The target is a thiamine phosphate synthase/TenI domain-containing protein from a Gammaproteobacteria bacterium. The site of interest consists mostly of loops, with a few helix and strand residues, and mixes polar groups with hydrophobic side chains.

Target sequence: MIRLIAIADLDFAESHDGWLSFISAVDAVGSGEVALQIRAHSLGEAEFEQAAAEARDVAKNTLLILNGSNWPTAERIATEFDYNGLHYPEHRISPGSNPGLARFAAVHSSEAAGRAEAAGIGSVIYSPVFDPSSGDGSGVGLGALARLCEATPLAVYALGGITGGRVGSCFAAGAAGVAVLGGLMRAVDPAQEVETLLAQ

The binder is a 113-residue nanobody, which started as: QVQLQESGGGLVQAGGSLRLSCAASGNISSTYNMGWYRQAPGKEREFVAAILMLVTTKYADSVKGRFTISRDNAKNTVYLQMNSLKPEDTAVYYCASGGPKYWGQGTQVTVSS

Predicted structure:
Amino acid sequence: MIRLIAIADLDFAESHDGWLSFISAVDAVGSGEVALQIRAHSLGEAEFEQAAAEARDVAKNTLLILNGSNWPTAERIATEFDYNGLHYPEHRISPGSNPGLARFAAVHSSEAAGRAEAAGIGSVIYSPVFDPSSGDGSGVGLGALARLCEATPLAVYALGGITGGRVGSCFAAGAAGVAVLGGLMRAVDPAQEVETLLAQ
Amino acid sequence: QVQLQESGGGLVQAGGSLRLSCAASGNISSTYNMGWYRQAPGKEREFVAAILMLVTTKYADSVKGRFTISRDNAKNTVYLQMNSLKPEDTAVYYCASGGPKYWGQGTQVTVSS
């Protein structure tokens, strides 16, 4: 069961090679408990397809999720390049056609989680739980996370301001795991940070 | 880069049971999604069952309640337990992995009345 979704966002990376190095570092310590979410929203369709292929070539051990929020063909790309899952932005929640792919959706409310469930999506990424730019109180908080986890049968992954000290609280609220972008992509040693997060 | 080896096919009477196995080798993450498809003579290949992300099961409506997919992660092997078999289940059964991208050579299942 996935406990950590490492978001590898090309637009967040300093370079294309830096992005691939991050993917490789996570993959080196990854397992069936770690997923890499491959995200590159600024690329055109052909370049996105190439980036998805490159990420597949680098990642051999982790689960791979393709983030296709900008792509009508993302399901095809995920299928052709052997991804395990497909991620939908909240506004693109829709039924899938490929039963061989796991499906994830971004949600910002219990209503959106209900739409994801009705679309046959099995996992949701709920954000922001903590606001990374401020202290407590700017994200929806652990109370809202707990209420969502109780109200839905879906696997819930907490995103937004997740640090090592907060991972245990997300599990206690009923989350299946956490998703992390900046805390991993900006880490001095991403592989070590993955291990630290999984130890919680 | 994934190799798939099916076994367990054969001839069985209607109402009987069979268990198919598929051993996978190669790139480990390419095997986290595995499933079964089947093709009857003169028909297109159709989805039967999948186990996704090592744990999440899905079934075609025509087999729900009769077939069970399972996985032994230590052996990197998936199984299809087929109960209450009907003549309509007669087909070549293919193991697949990835999205699916990789396919086994198939194993024949024949259900006689």

Every structure and binding outcome here was predicted by computer rather than measured. Residues are numbered sequentially along each chain, not by an antibody scheme. All mutations were in the binder's recognition loops, CDR1, CDR2 and CDR3.

## Variant 1: positions 27, 29 and 33

The binder was changed by Asn27 to His, Ser29 to Gly and Asn33 to Arg. What followed was a large predicted loss of binding, with no reliable bound arrangement.

Asn27 had only grazed the target, but Ser29 had hydrogen-bonded to target Arg56, Lys60 and Asn84, and Asn33 to the backbone of target Asn84 and Gly100. Glycine lacks serine's hydroxyl and arginine is much longer than asparagine, so either could have disrupted this network.

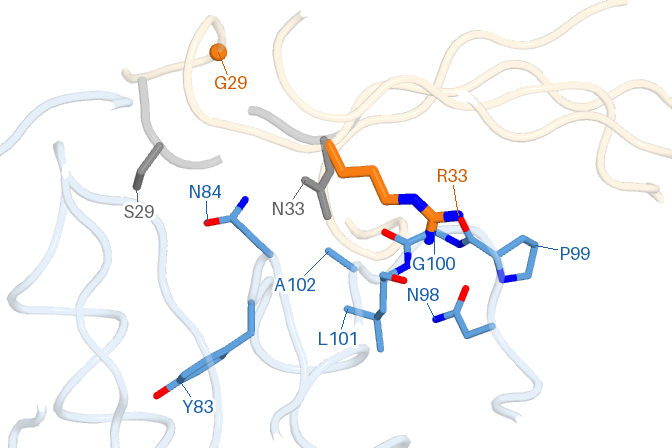
Ser29 to Gly and Asn33 to Arg, overlaid on the earlier pose near target Asn84 and Gly100, with old side chains gray, new ones orange and target residues blue. The close-ups each come from a single predicted structure, whose polar contacts are dashed; a bond that most other predictions lack is treated as absent in the text.

## Variant 2: positions 29 and 32

Under Ser29 to Asp and Tyr32 to Gln, predicted binding was far worse. No convincing complex emerged. Tyr32 had rested against target Gly32, Asn61, Thr62 and Leu63, and glutamine probably could not replace its broad ring. Aspartate, meanwhile, cannot normally donate a side-chain hydrogen bond as serine can.

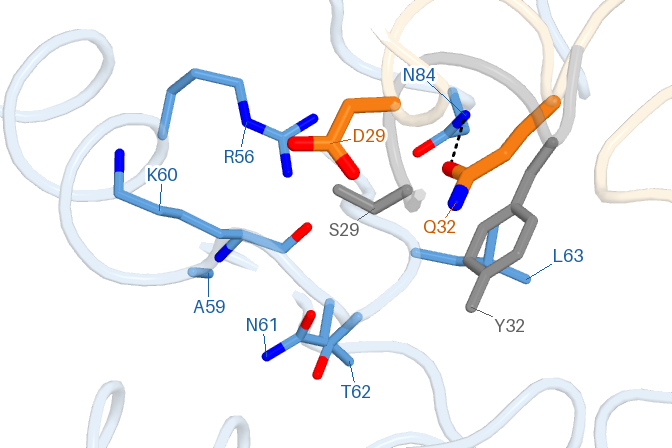
Ser29 to Asp and Tyr32 to Gln, with target Arg56 and Lys60 through Leu63.

## Variant 3: positions 28, 98 and 100

Think of Ile28 to Asn, Gly98 to Tyr and Pro100 to Thr as a downgrade to modelled binding. Positions 28 and 100 stayed marginal. The new tyrosine leaned on target Asp82, and binder Lys101 gained a salt bridge to it. However, binder Ser30 lost its hydrogen bond to that aspartate, and binder Ser29 and Tyr32 stopped packing against target Asn61. The CDR3 gains may have come at CDR1's expense.

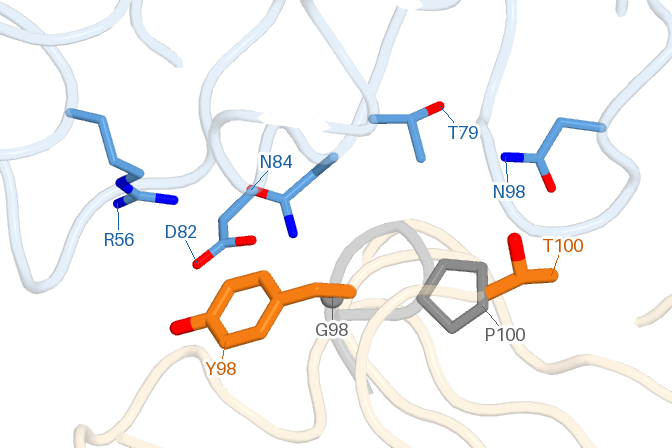
Gly98 to Tyr and Pro100 to Thr, with target Thr79, Asp82 and Asn98.

## Variant 4: positions 33, 54 and 99

In the presence of Asn33 to Arg, Leu54 to Glu and Gly99 to Tyr, computed binding appeared sharply diminished. The nanobody could not be placed reliably. Asn33's backbone bonds were again at stake, while Leu54 had brushed target Gly32 and Gly99 had bonded through its backbone to target Asn98. Added bulk or charge could have interfered at any of these spots.

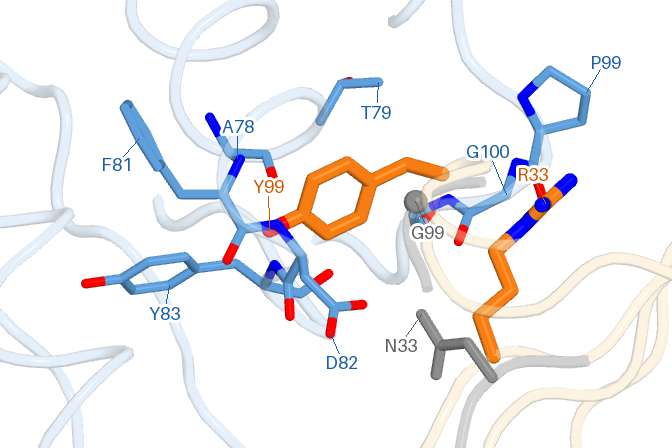
Gly99 to Tyr and Asn33 to Arg, overlaid on the earlier pose near target Thr79, Tyr83 and Gly100.

## Variant 5: positions 29, 30 and 32

Ser29 became Glu, Ser30 became Arg and Tyr32 became Asp. Severe impairment of predicted binding followed, leaving no credible complex. The old residues had all hydrogen-bonded to the target, with partners including Lys60, Asp82 and Asn61 respectively. Charged replacements of different shapes probably fitted this close polar contact poorly.

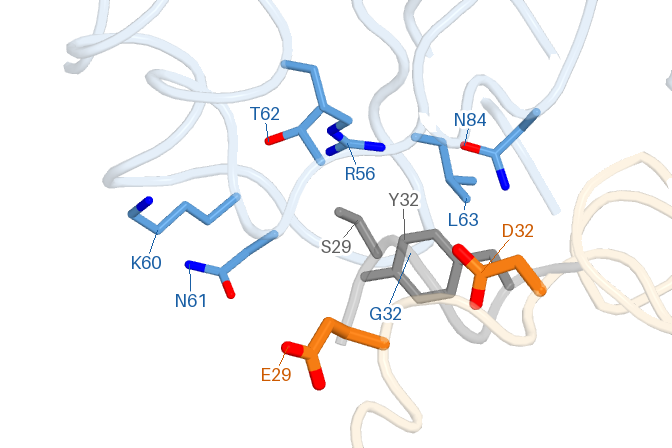
Tyr32 to Asp and Ser29 to Glu, with target Arg56, Lys60, Asn61 and Leu63.

## Variant 6: positions 53 and 99

Under Met53 to Leu and Gly99 to Asn, predicted binding was essentially unaffected. Leucine kept methionine's hydrophobic contacts with target Ala102 and Phe104, trading Leu63 for Ile2. Asn99 added hydrogen bonds to the backbone of target Ala78 and Tyr83. The extra contacts brought no evident net benefit, and the starting sequence remained the best design so far.

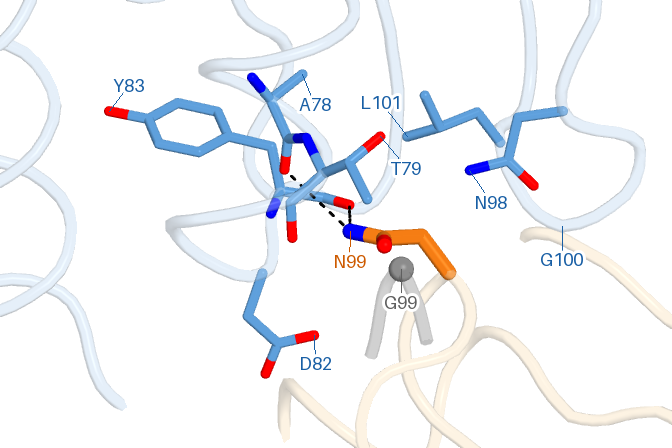
Gly99 to Asn, with target Ala78, Thr79, Tyr83 and Asn98.

## Variant 7: positions 30, 55 and 56

Think of Ser30 to Pro, Val55 to Trp and Thr56 to Asn as an upgrade to predicted binding. Valine had scarcely reached target Met1, whereas tryptophan lay against Met1 and Gly32 and hydrogen-bonded to the latter's backbone. Position 56 made no lasting contact either way.

Pro30 gave up serine's bond to target Asp82, which binder Tyr32 now engaged, and binder Ser29 lost its bond to target Arg56. The large ring plausibly helped, though it was not tested alone. All three mutations were carried forward.

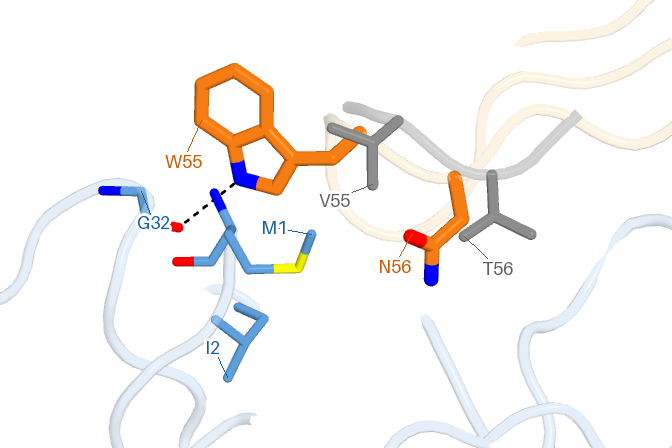
Val55 to Trp and Thr56 to Asn, with target Met1, Ile2 and Gly32.

## Variant 8: positions 29, 101 and 102

With Ser29 to Asp, Lys101 to Asn and Tyr102 to Trp, modelled binding appeared greatly diminished. No dependable pose was found. Ser29 had bonded to the backbone of target Lys60, and Lys101 to that of target Glu80, while Tyr102 was peripheral. Losing serine's hydroxyl, or a positive charge beside an acidic patch, may have been costly.

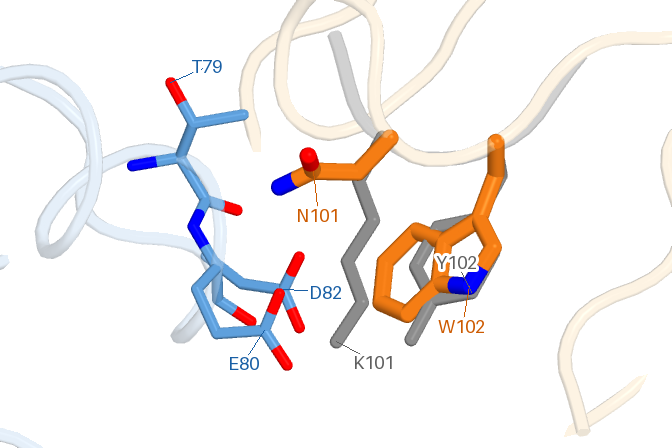
Lys101 to Asn and Tyr102 to Trp, overlaid on the earlier pose near target Thr79, Glu80 and Asp82.

## Variant 9: positions 28, 31 and 32

The binder was changed by Ile28 to Thr, Thr31 to Val and Tyr32 to Phe, and predicted binding improved. Thr28 hydrogen-bonded to target Asn61, where isoleucine had made no stable contact. Val31 lost threonine's contacts with target Leu63 and Asn84.

Phe32, lacking tyrosine's hydroxyl, left target Asp82 and settled against Asn61, Thr62, Leu63 and Asn84. CDR1 may have seated better as a whole, and this became the best design so far.

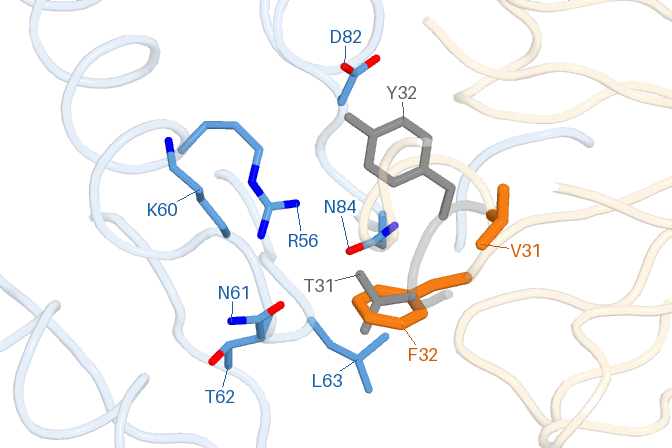
Tyr32 to Phe and Thr31 to Val, with target Asn61, Leu63, Asp82 and Asn84.

## Variant 10: positions 33, 53 and 101

Under Asn33 to Gln, Met53 to Val and Lys101 to Arg, computed binding was much worse. These mild-looking swaps left no trustworthy complex. Met53 had reached into a hydrophobic patch of target Ile2, Leu63, Ile65, Ala102 and Phe104, for which valine may be too short. Glutamine could have overshot Asn33's backbone partners, and arginine could have altered Lys101's salt bridge with target Asp82.

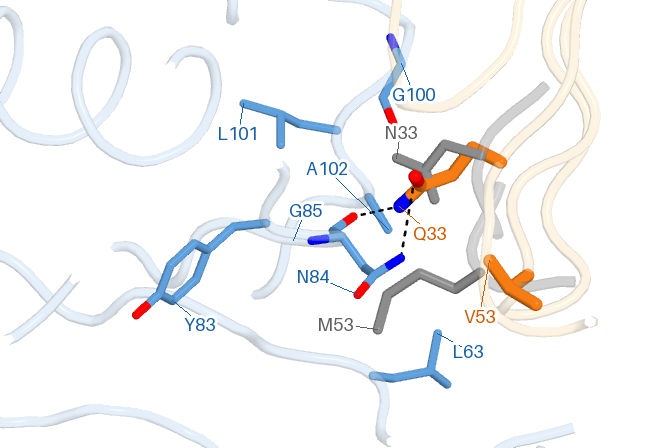
Met53 to Val and Asn33 to Gln, with target Leu63, Asn84, Gly100 and Ala102.

## Variant 11: positions 32, 53 and 55

Phe32 to Tyr, Met53 to His and Trp55 to Leu amounted to a major downgrade in predicted binding. The binder's placement became uncertain. Tyrosine had been tolerated at position 32 before, so suspicion falls more on polar histidine in the hydrophobic patch, or on losing the ring against target Met1.

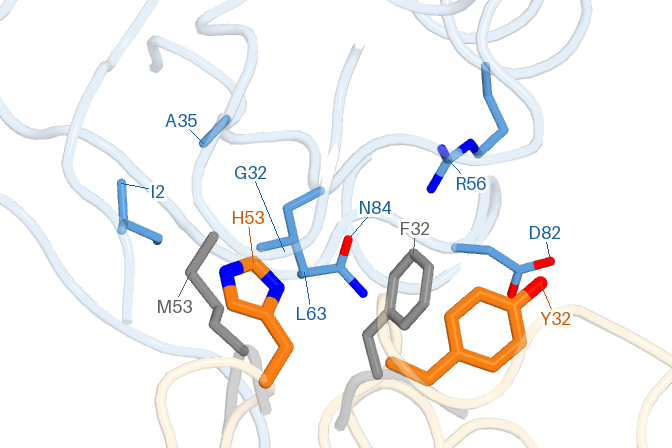
Met53 to His and Phe32 to Tyr, overlaid on the earlier pose near target Ile2, Leu63 and Asn84.

## Variant 12: positions 28, 53 and 102

In the presence of Thr28 to Lys, Met53 to Leu and Tyr102 to Lys, predicted binding appeared far weaker. Lys28 lost the hydrogen bond to target Asn61. Leu53 retained only target Ile2, Ala102 and Phe104, while Lys102, like tyrosine, merely skimmed target Asp82.

Binder Ser29, Pro30 and Leu52 also lost contacts. Together these losses apparently outweighed a new salt bridge from binder Lys101 to target Glu80.

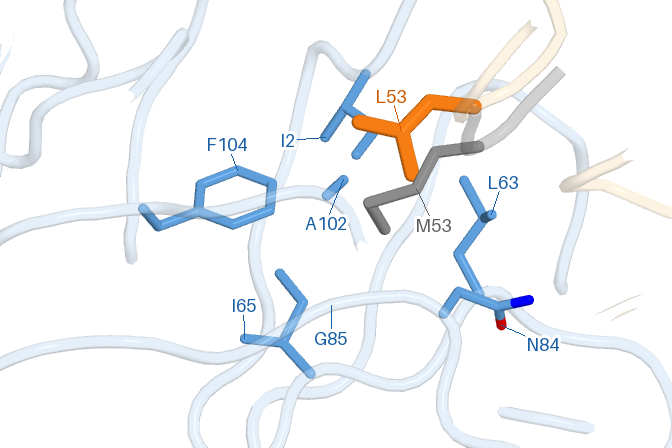
Met53 to Leu, with target Ile2, Leu63, Ile65, Ala102 and Phe104.

## Variant 13: positions 53 and 102

Met53 to Leu was paired with Tyr102 to Asp, and what followed was enhanced predicted binding. Leu53 touched target Ile2, Asn84, Ala102 and Phe104, giving up Leu63 and Ile65. CDR1 contacts shifted: Ser29 regained its bond to the backbone of target Lys60, and Val31 engaged target Asn61 and Asn84.

Asp102 sat near the like-charged target Asp82, normally unfavorable, so the contacts do not readily explain the gain. Nor can leucine alone take credit, having also appeared in neutral and much poorer variants. Both mutations were kept.

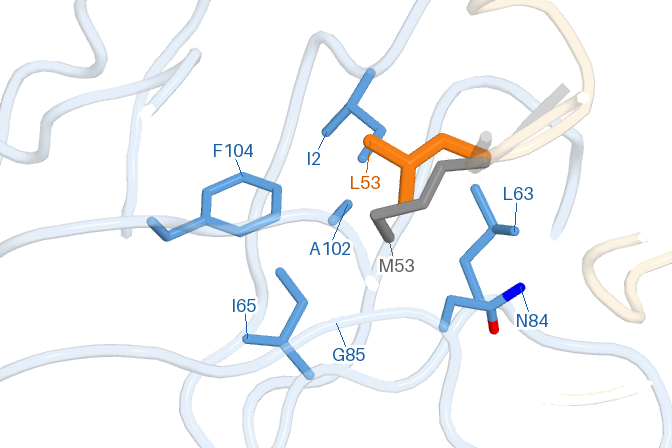
Met53 to Leu, with target Ile2, Asn84, Ala102 and Phe104.

## Variant 14: positions 33, 54 and 98

Under Asn33 to Ile, Leu54 to Ile and Gly98 to Leu, modelled binding was far worse, with no well-defined complex. Isoleucine's side chain cannot reproduce Asn33's hydrogen bonds to target Asn84 and Gly100. Altered branching might also have disturbed Leu54's fit against target Gly32 and Leu63, while Leu98 added bulk where glycine had made little contact.

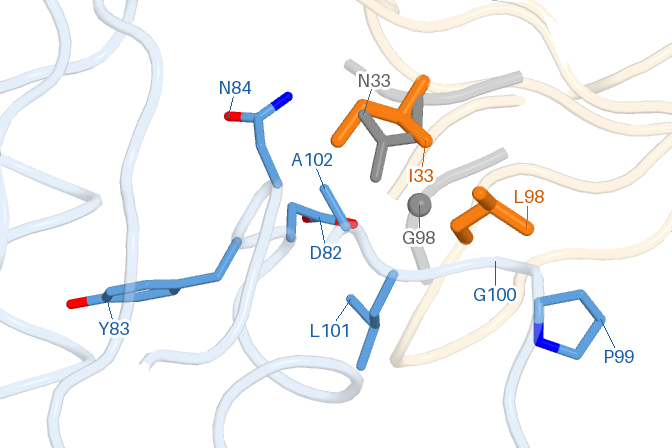
Asn33 to Ile and Gly98 to Leu, overlaid on the earlier pose near target Asp82, Asn84 and Gly100.

## Variant 15: positions 31, 33 and 58

Think of Val31 to Tyr, Asn33 to Arg and Lys58 to Ser as a steep downgrade to expected binding. No reliable arrangement emerged. Lys58 had lacked a consistent target partner, so crowding seems likelier where Val31 had met target Asn61 and Thr62, or where Asn33 had met target Asn84.

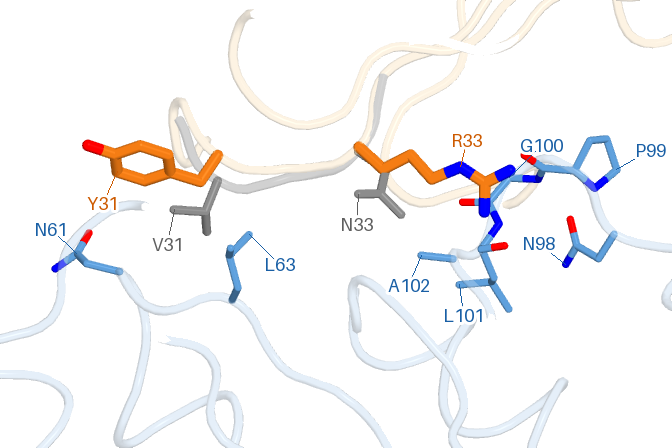
Val31 to Tyr and Asn33 to Arg, overlaid on the earlier pose near target Asn61, Leu63 and Gly100.

## What the predictions favor

Variant 13 was the best overall, predicted to bind far better than the start. It carried Ile28 to Thr, Ser30 to Pro, Thr31 to Val, Tyr32 to Phe, Met53 to Leu, Val55 to Trp, Thr56 to Asn and Tyr102 to Asp.

Final sequence: QVQLQESGGGLVQAGGSLRLSCAASGNTSPVFNMGWYRQAPGKEREFVAAILLLWNTKYADSVKGRFTISRDNAKNTVYLQMNSLKPEDTAVYYCASGGPKDWGQGTQVTVSS

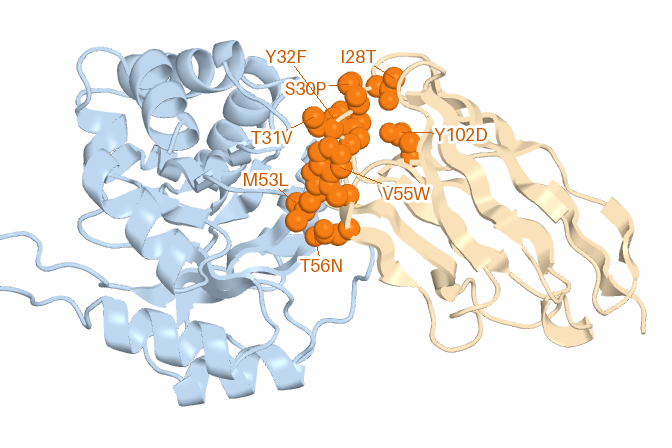
The whole final complex, with the target pale blue, the binder pale orange and side chains that differ from the start as orange spheres.

Because mutations always came in groups, preferences at single positions are inferences. In CDR1, the predictions favor small, neutral hydrogen bonders at Ser29 and Asn33, facing the backbone of target Lys60, Asn84 and Gly100. Between them they favor a compact residue at 31 and an aromatic one at 32, which ended up against target Arg56 and Asp82.

In CDR2, they favor hydrophobic side chains: leucines at 52 to 54 over the patch around target Ile2, Leu63, Ala102 and Phe104, with methionine also workable at 53, and tryptophan at 55 against target Met1. In CDR3, Lys101 suits the acidic target Glu80 and Asp82.

The changes to avoid, by these predictions, are replacing Asn33, putting glycine or an acid at 29, removing the ring at 32, and placing a short or polar side chain at 53.